Tuning a minibinder against a TonB C-terminal domain

The target is a TonB C-terminal domain-containing protein from unclassified Acidobacteriota, and the sequence used here may be just one domain of it.

Target sequence: MGGVVGGLPQAPPPPARVVRIGGQLVAPRKVRDVQPVYPDLAVQSRVSAVVILEARVDTRGHVKTVTVLKGHPLFDDAALAAVKQWRYQPLLLNGEPTEFILTVTVLFNLQNR

The binder is a 65-residue helical miniprotein.

Starting design: MDEEYEDMAQDMDDEEMEKIEAELKAMKAQGSDPEQVEQLEEFIEFYKKYKQKQAAKRKKKKKKS

Computed backbone of the complex, before any changes:
């Protein structure tokens, strides 16, 4: 058995496949919806707001990370807690499950109470 | 009702609303979250009217004379 194979990898590993929802890509259907809890302090203060978040969803459809893009001090924790529990159908690109990033909106509006 | 939407609209900008509109389009295409779709549509329509009214007021007040 001749020779030791030269061991240096010549190519970097391919980048992780993460796609951003938008343009021609449509987000998969949400299959587990968790309603955020309206914070008591916000109810007492009669405050409403729109919270916009960015969610990274893994190949199994689970929300992996969530960051607040536009928030409100009274609502950020409630919005994060809810969105982290959401689940989506896996995104299939050419039959392959793919991670994706999407923007989601949580609307806190007292008239729905 | 308009008080809540006005407060929310005052805090929004066009880039943020464009993201909400894109999200709404996706939700409508998937048929998901119909109650949220209705609420977002109402808010988006309110925002557009609100911004048009604010822009018109600024142009009239910036009259040169």
């Amino acid at each position: 058995m001749g020779g030791v194979v030269g061991g240096l990898p010549q190519a970097p590993p391919p980048p992780a496949r993460v796609v951003r929802i938008g343009g021609q890509l449509v987000a998969p259907r949400k299959v587990r919806d968790v309603q955020p809890v309206y914070p008591d302090l916000a109810v007492q203060s009669r405050v409403s707001a729109v919270v916009i978040l960015e969610a990274r969803v893994d190949t199994r459809g689970h929300v992996k990370t969530v960051t607040v893009l536009k928030g409100h001090p009274l609502f950020d924790d409630a919005a994060l807690a809810a969105v982290k529990q959401w689940r989506y159908q896996p995104l299939l690109l050419n039959g392959e499950p793919t991670e994706f990033i999407l923007t989601v909106t949580v609307l806190f509006n007292l008239q729905n109470r | 009702m308009d008080e809540e939407y006005e407060d929310m609209a005052q805090d929004m900008d066009d880039e943020e609303m464009e993201k909400i509109e894109a999200e709404l389009k996706a939700m409508k295409a998937q048929g998901s979250d119909p109650e949220q779709v209705e609420q977002l549509e109402e808010f988006i329509e309110f925002y557009k009217k609100y911004k048009q009214k604010q822009a018109a007021k600024r142009k009239k007040k910036k009259k040169k004379s």

The site is a set of target strands bearing Val50, Ile52, Thr105 and Leu107, with Lys30 and Lys70 nearby and loops at the edges. Every structure and every effect on binding described here is computed, not measured. Each mutant is built on the running best and compared with it, and all mutations are in the binder.

What does Q36H do in helix 3? Prediction: it strengthens binding and becomes the running best. Like the glutamine before it, His36 hydrogen-bonds to the backbone of target Thr105. The difference lies further along the helix, where binder Leu40 now packs against target Thr105 and Leu107, and binder Phe43 also reaches Leu107. The stiffer ring may keep the polar anchor while seating the helix better.

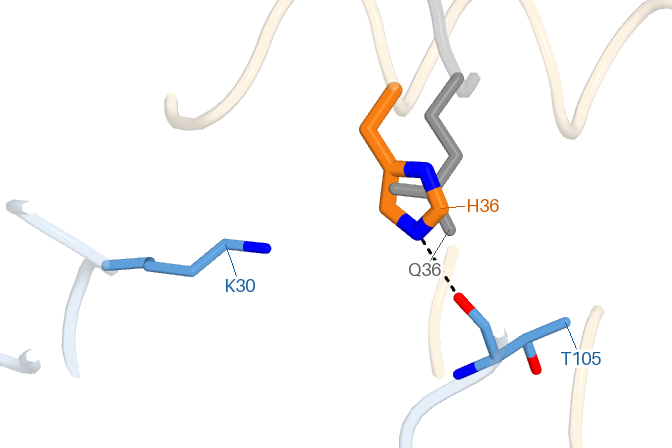
Q36H near target Lys30 and Thr105, with the old side chain in gray, the new one in orange and target residues in blue. Dashes in these pictures mark polar contacts in a single prediction; the description keeps to bonds found in a majority of the models.

How does A26Q+D33E, in helix 2 and the following loop, compare? Prediction: the calculation favors it, and both mutations carry forward. Binder Ala26 only grazes target Val26, whereas the longer Gln26 lies against both Val26 and Ile21. Binder Glu33 keeps the salt bridge to target Lys30 and stays near the like-charged target Asp33. The added packing is a plausible cause, but neither mutation is tested alone.

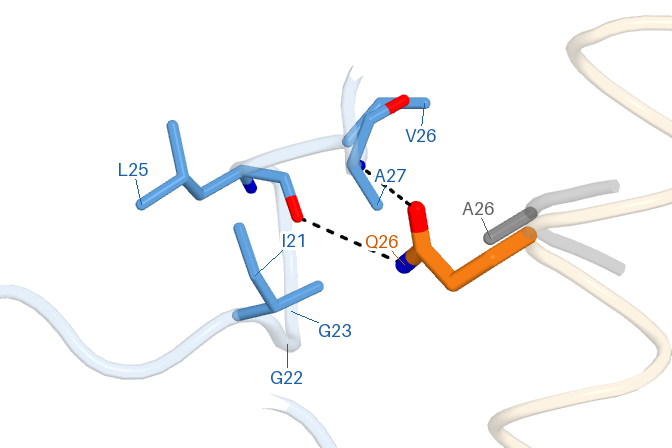
A26Q beside target Ile21, Leu25, Val26 and Ala27.

What about M8Y+S32E, in helix 1 and the loop after helix 2? Prediction: this mutant scores far below the running best. Binder Met8 nestles among target Ser48, Ala49, Val50 and Leu107, but Tyr8 retains only Ala49 and Val50, and binder residues 4, 12 and 26 also lose packing. Glu32 gains a salt bridge to target Arg29, which the serine merely brushed. A rigid ring may fit poorly where flexible methionine lay, though the two effects cannot be separated.

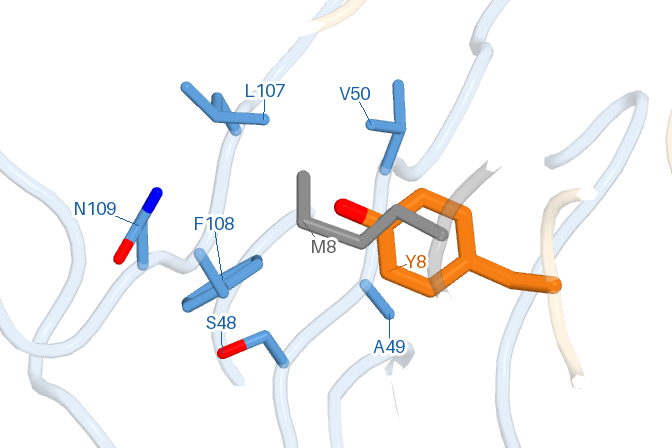
M8Y among target Ser48, Ala49, Val50 and Leu107.

Does E16N in helix 2 change anything? Prediction: binding is about the same, and Glu16 stays. Asn16 still rests on target Ile52 and Lys70 but cannot form the glutamate's salt bridge to Lys70. Binder Asp11 also loses its hydrogen bond to that lysine, and Met1 leaves target Gln111. The salt bridge seems dispensable, perhaps because water competes for exposed charges.

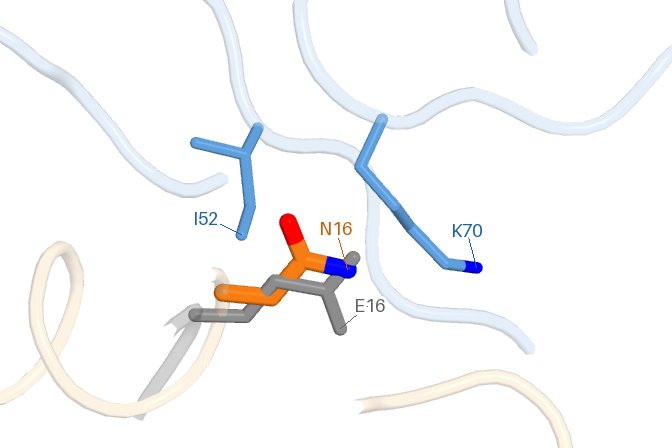
E16N next to target Ile52 and Lys70.

How does I20V+F43D, in helices 2 and 3, fare? Prediction: it is strongly disfavored and is dropped. In the running best, binder Ile20 covers target Ile52 and Thr105, and Phe43 covers Val50. The mutant cannot be placed reliably on the target, so its contacts are unknown. Shortening one hydrophobic side chain and charging another probably undermines the nonpolar center of the interface.

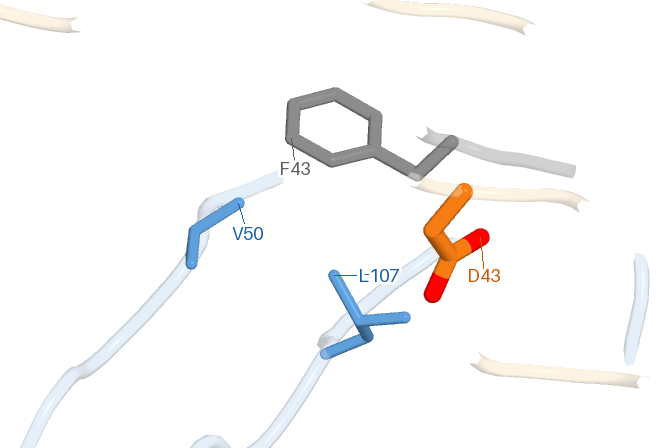
F43D near target Val50 and Leu107, with the mutant overlaid on the running best's pose.

What happens with E4V+H36A, in helices 1 and 3? Prediction: the pair is expected to hurt, and neither is kept. Binder Glu4 lies along target Asn109 and Leu110 and hydrogen-bonds to the Leu110 backbone, while Val4 only skims that loop. Ala36 gives up the histidine's bond to the Thr105 backbone and finds no lasting contact. Neither new side chain can hydrogen-bond, so either could be responsible.

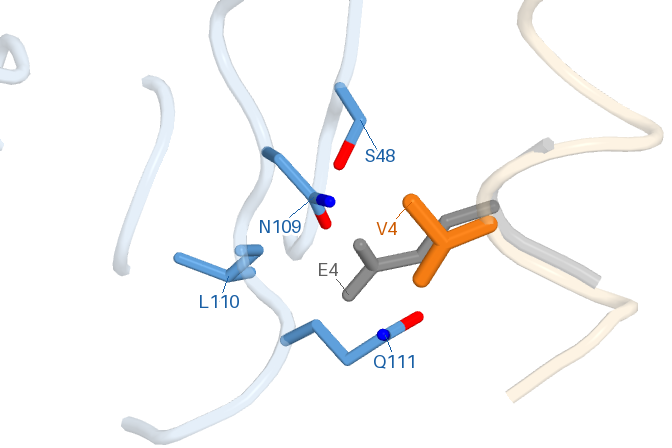
E4V beside target Ser48, Asn109, Leu110 and Gln111.

And Y5T+F43N, also in helices 1 and 3? Prediction: binding is greatly diminished, leaving the running best unchanged. Again the model finds no dependable binding position. Binder Tyr5 hardly meets target Asn109, so suspicion falls on losing Phe43 from target Val50. Both polar replacements at 43 accompany steep drops, suggesting that it needs a hydrophobic group, although each comes with another mutation.

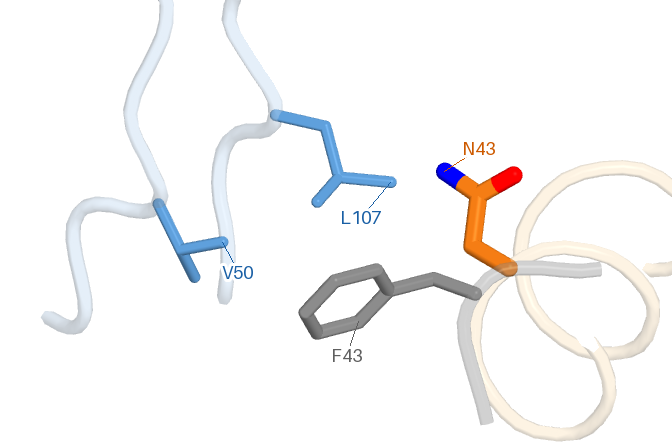
F43N near target Val50 and Leu107, with the mutant overlaid on the running best's pose.

What comes of M12Q+S32W, in the loops on either side of helix 2? Prediction: the calculation heavily disfavors it, and it is set aside. Binder Met12 normally lies against target Val50 and Lys70, while Ser32 scarcely reaches Arg29. With no trustworthy complex to inspect, the cause is uncertain. Glutamine may be too polar for Val50, or tryptophan too bulky for its loop.

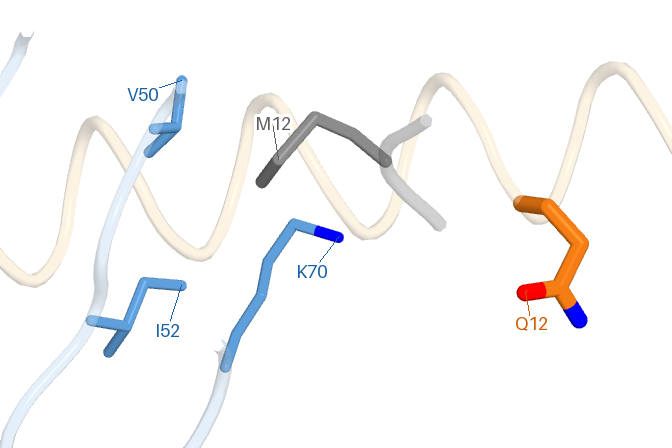
M12Q near target Val50, Ile52 and Lys70, with the mutant overlaid on the running best's pose.

How does D7Q+K19I, in helices 1 and 2, perform? Prediction: it boosts binding and takes over as the running best. Binder Asp7 has no stable partner, but Gln7 hydrogen-bonds to the backbone of target Arg46 and Ser48. At binder position 19, lysine's contact with target Leu69 gives way to isoleucine packing on Thr103, while some neighboring contacts shift. Both could contribute, since a longer amide suits exposed backbone and a branched hydrocarbon suits threonine's methyl group.

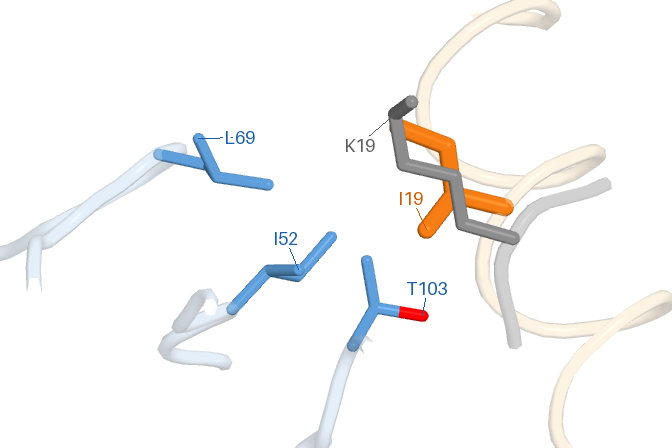
K19I among target Ile52, Leu69 and Thr103.

What is the effect of E23S in helix 2? Prediction: binding weakens sharply, so Glu23 stays. The glutamate lies across target Val104 and Thr105 and hydrogen-bonds to both the backbone and side chain of Thr105. Serine appears too short for this and only brushes the strand. Binder Met12 and Leu40 lose packing too, and new backbone bonds from binder Gln26 and Gln30 do not make up the loss.

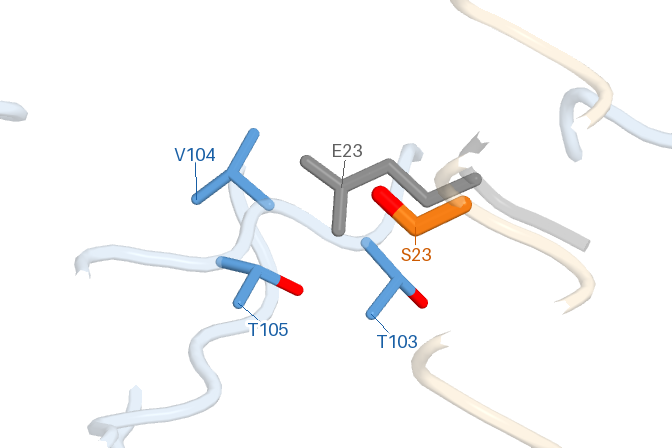
E23S facing target Thr103, Val104 and Thr105.

Where does E4D in helix 1 land? Prediction: it scores above the running best and replaces it. At this stage binder Glu4 simply rests on target Ser48. Asp4 hydrogen-bonds to Ser48 and to the backbone of Leu110 and Gln111, and packs against Ser48, Asn109 and Leu110. The charge is unchanged, so the gain likely comes from a shorter side chain placing its carboxylate where these groups can meet it.

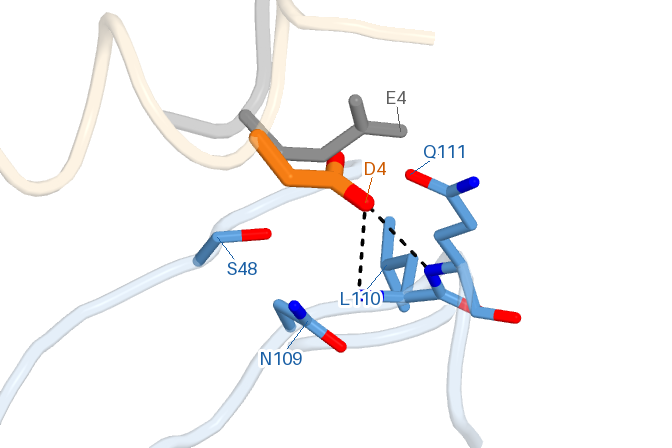
E4D among target Ser48, Asn109, Leu110 and Gln111.

How does E23M in helix 2 turn out? Prediction: it is expected to hurt binding and is not kept. Met23 spans target Thr103, Val104 and Thr105 but loses the glutamate's hydrogen bonds. Binder Asp11 also loses a salt bridge to target Lys70, and Met12 and Leu40 lose packing. Length without a good hydrogen-bond acceptor seems insufficient here.

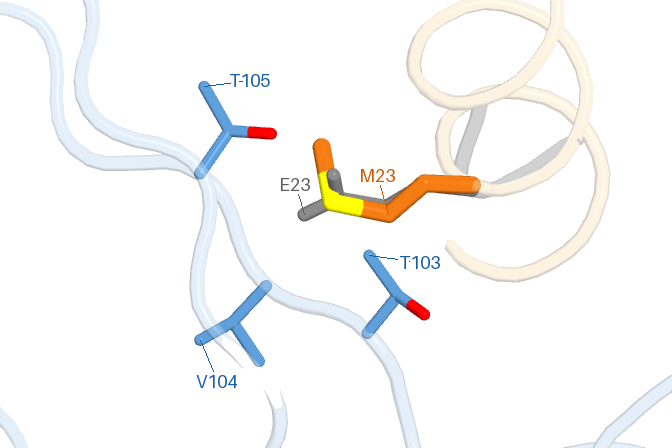
E23M against target Thr103, Val104 and Thr105.

What about E23D at the same position? Prediction: the calculation disfavors it, and Glu23 remains. Asp23 touches target Thr103 and still bonds to the Thr105 side chain, but loses the backbone bond and the packing on Val104 and Thr105. Together with serine and methionine, this suggests the position needs both glutamate's reach and its carboxylate.

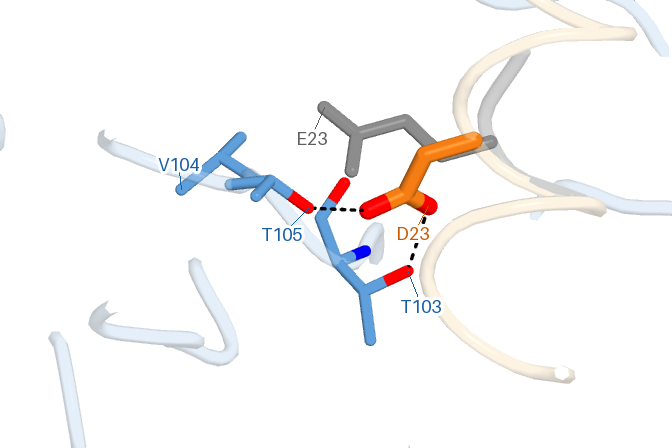
E23D alongside target Thr103, Val104 and Thr105.

What does M12I+L40V do, in the first loop and helix 3? Prediction: it diminishes binding and is discarded. Binder Ile12 keeps target Val50 but loses methionine's contact with Lys70. Val40 only grazes target Leu107, where leucine covered both it and Thr105, and binder Ile20 also slips off Thr105. These shorter, branched side chains probably leave the surface underfilled.

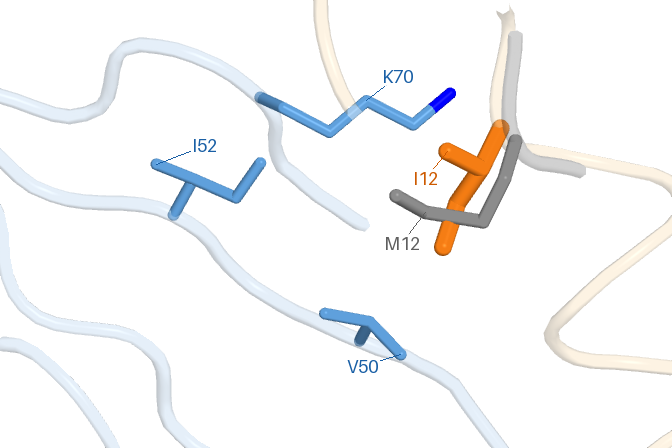
M12I near target Val50, Ile52 and Lys70.

How does E33R, in the loop after helix 2, compare? Prediction: it scores below the running best, which keeps Glu33. The glutamate pairs with target Lys30 while sitting near the negative target Asp33. Arginine removes that repulsion but forms no salt bridge and brings a positive charge close to Lys30. Of these two target neighbors, the lysine appears to matter more.

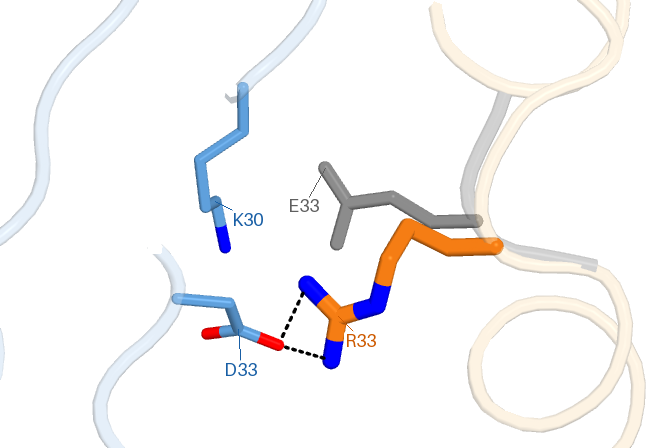
E33R near target Lys30 and Asp33.

What follows from M1S+Q30A, at the N-terminus and in helix 2? Prediction: the mutant is favored and becomes the running best. Binder Ser1 packs against target Gln111, which Met1 by now hardly reaches. Ala30 keeps its contact with target Val26 but gives up glutamine's bond to the Ala27 backbone, and binder Asp4 loses its bond to target Leu110. The contacts do not clearly explain the gain, though alanine's preference for helices may play a part.

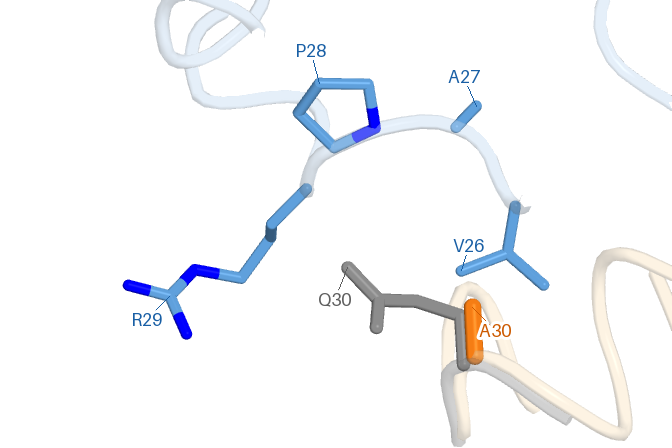
Q30A beside target Val26, Ala27, Pro28 and Arg29.

How does S1T+I19T, at the N-terminus and in helix 2, fare? Prediction: it weakens binding, so neither mutation is adopted. Binder Thr1 trades serine's packing on target Gln111 for a backbone hydrogen bond to it. Thr19 still meets target Thr103 but offers less nonpolar surface than isoleucine. That may be the cost, though the contacts change too little to tell.

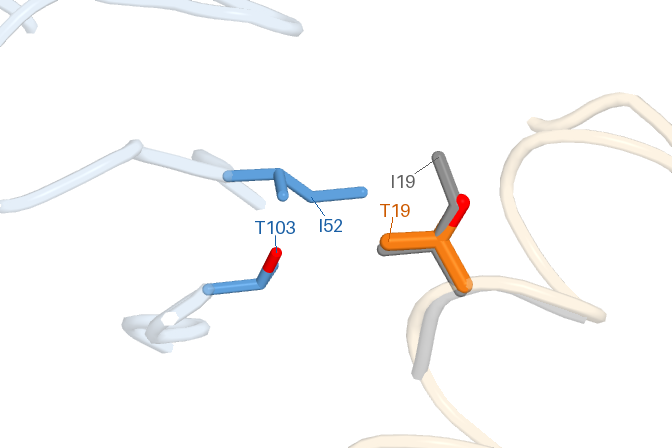
I19T near target Ile52 and Thr103.

The best design overall is M1S+E4D+D7Q+K19I+A26Q+Q30A+D33E+Q36H. It is predicted to bind far better than the starting design, and its interface is modelled with confidence.

Final design: SDEDYEQMAQDMDDEEMEIIEAELKQMKAAGSEPEHVEQLEEFIEFYKKYKQKQAAKRKKKKKKS

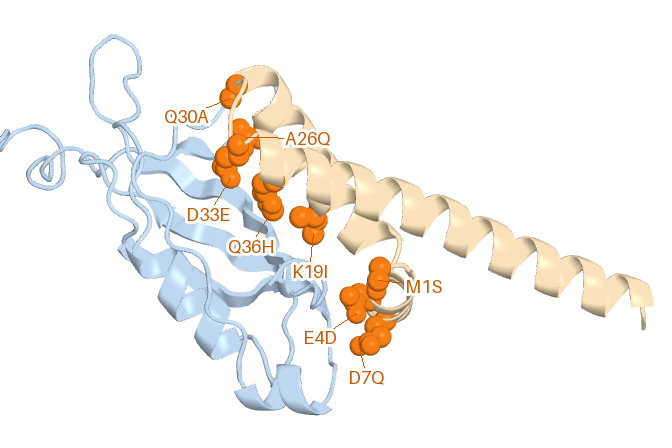
The final complex, with the target in pale blue, the binder in pale orange and the side chains that differ from the start as orange spheres.

The predictions favor a well-filled hydrophobic center. Binder Met8, Met12, Ile20, Leu40 and Phe43 cover target Val50, Ile52, Thr105 and Leu107, with Ile19 nearby on Thr103. Mutants that shorten these side chains, make them polar or put a ring at position 8 are all disfavored, though each carries a second mutation.

Around that center, the predictions favor polar side chains of the right length to reach the target's backbone. The clearest cases are binder Glu23 and His36 at target Thr105, and binder Asp4 at target Ser48 and Gln111. Binder Gln7 and Gln26 add similar bonds, and small residues are favored as a pair at positions 1 and 30. An acid at binder position 33 suits target Lys30, while the charge at position 16 seems optional. The changes to avoid are shortening Glu23 or removing its carboxylate, placing a positive charge by target Lys30, and putting polar groups over target Val50.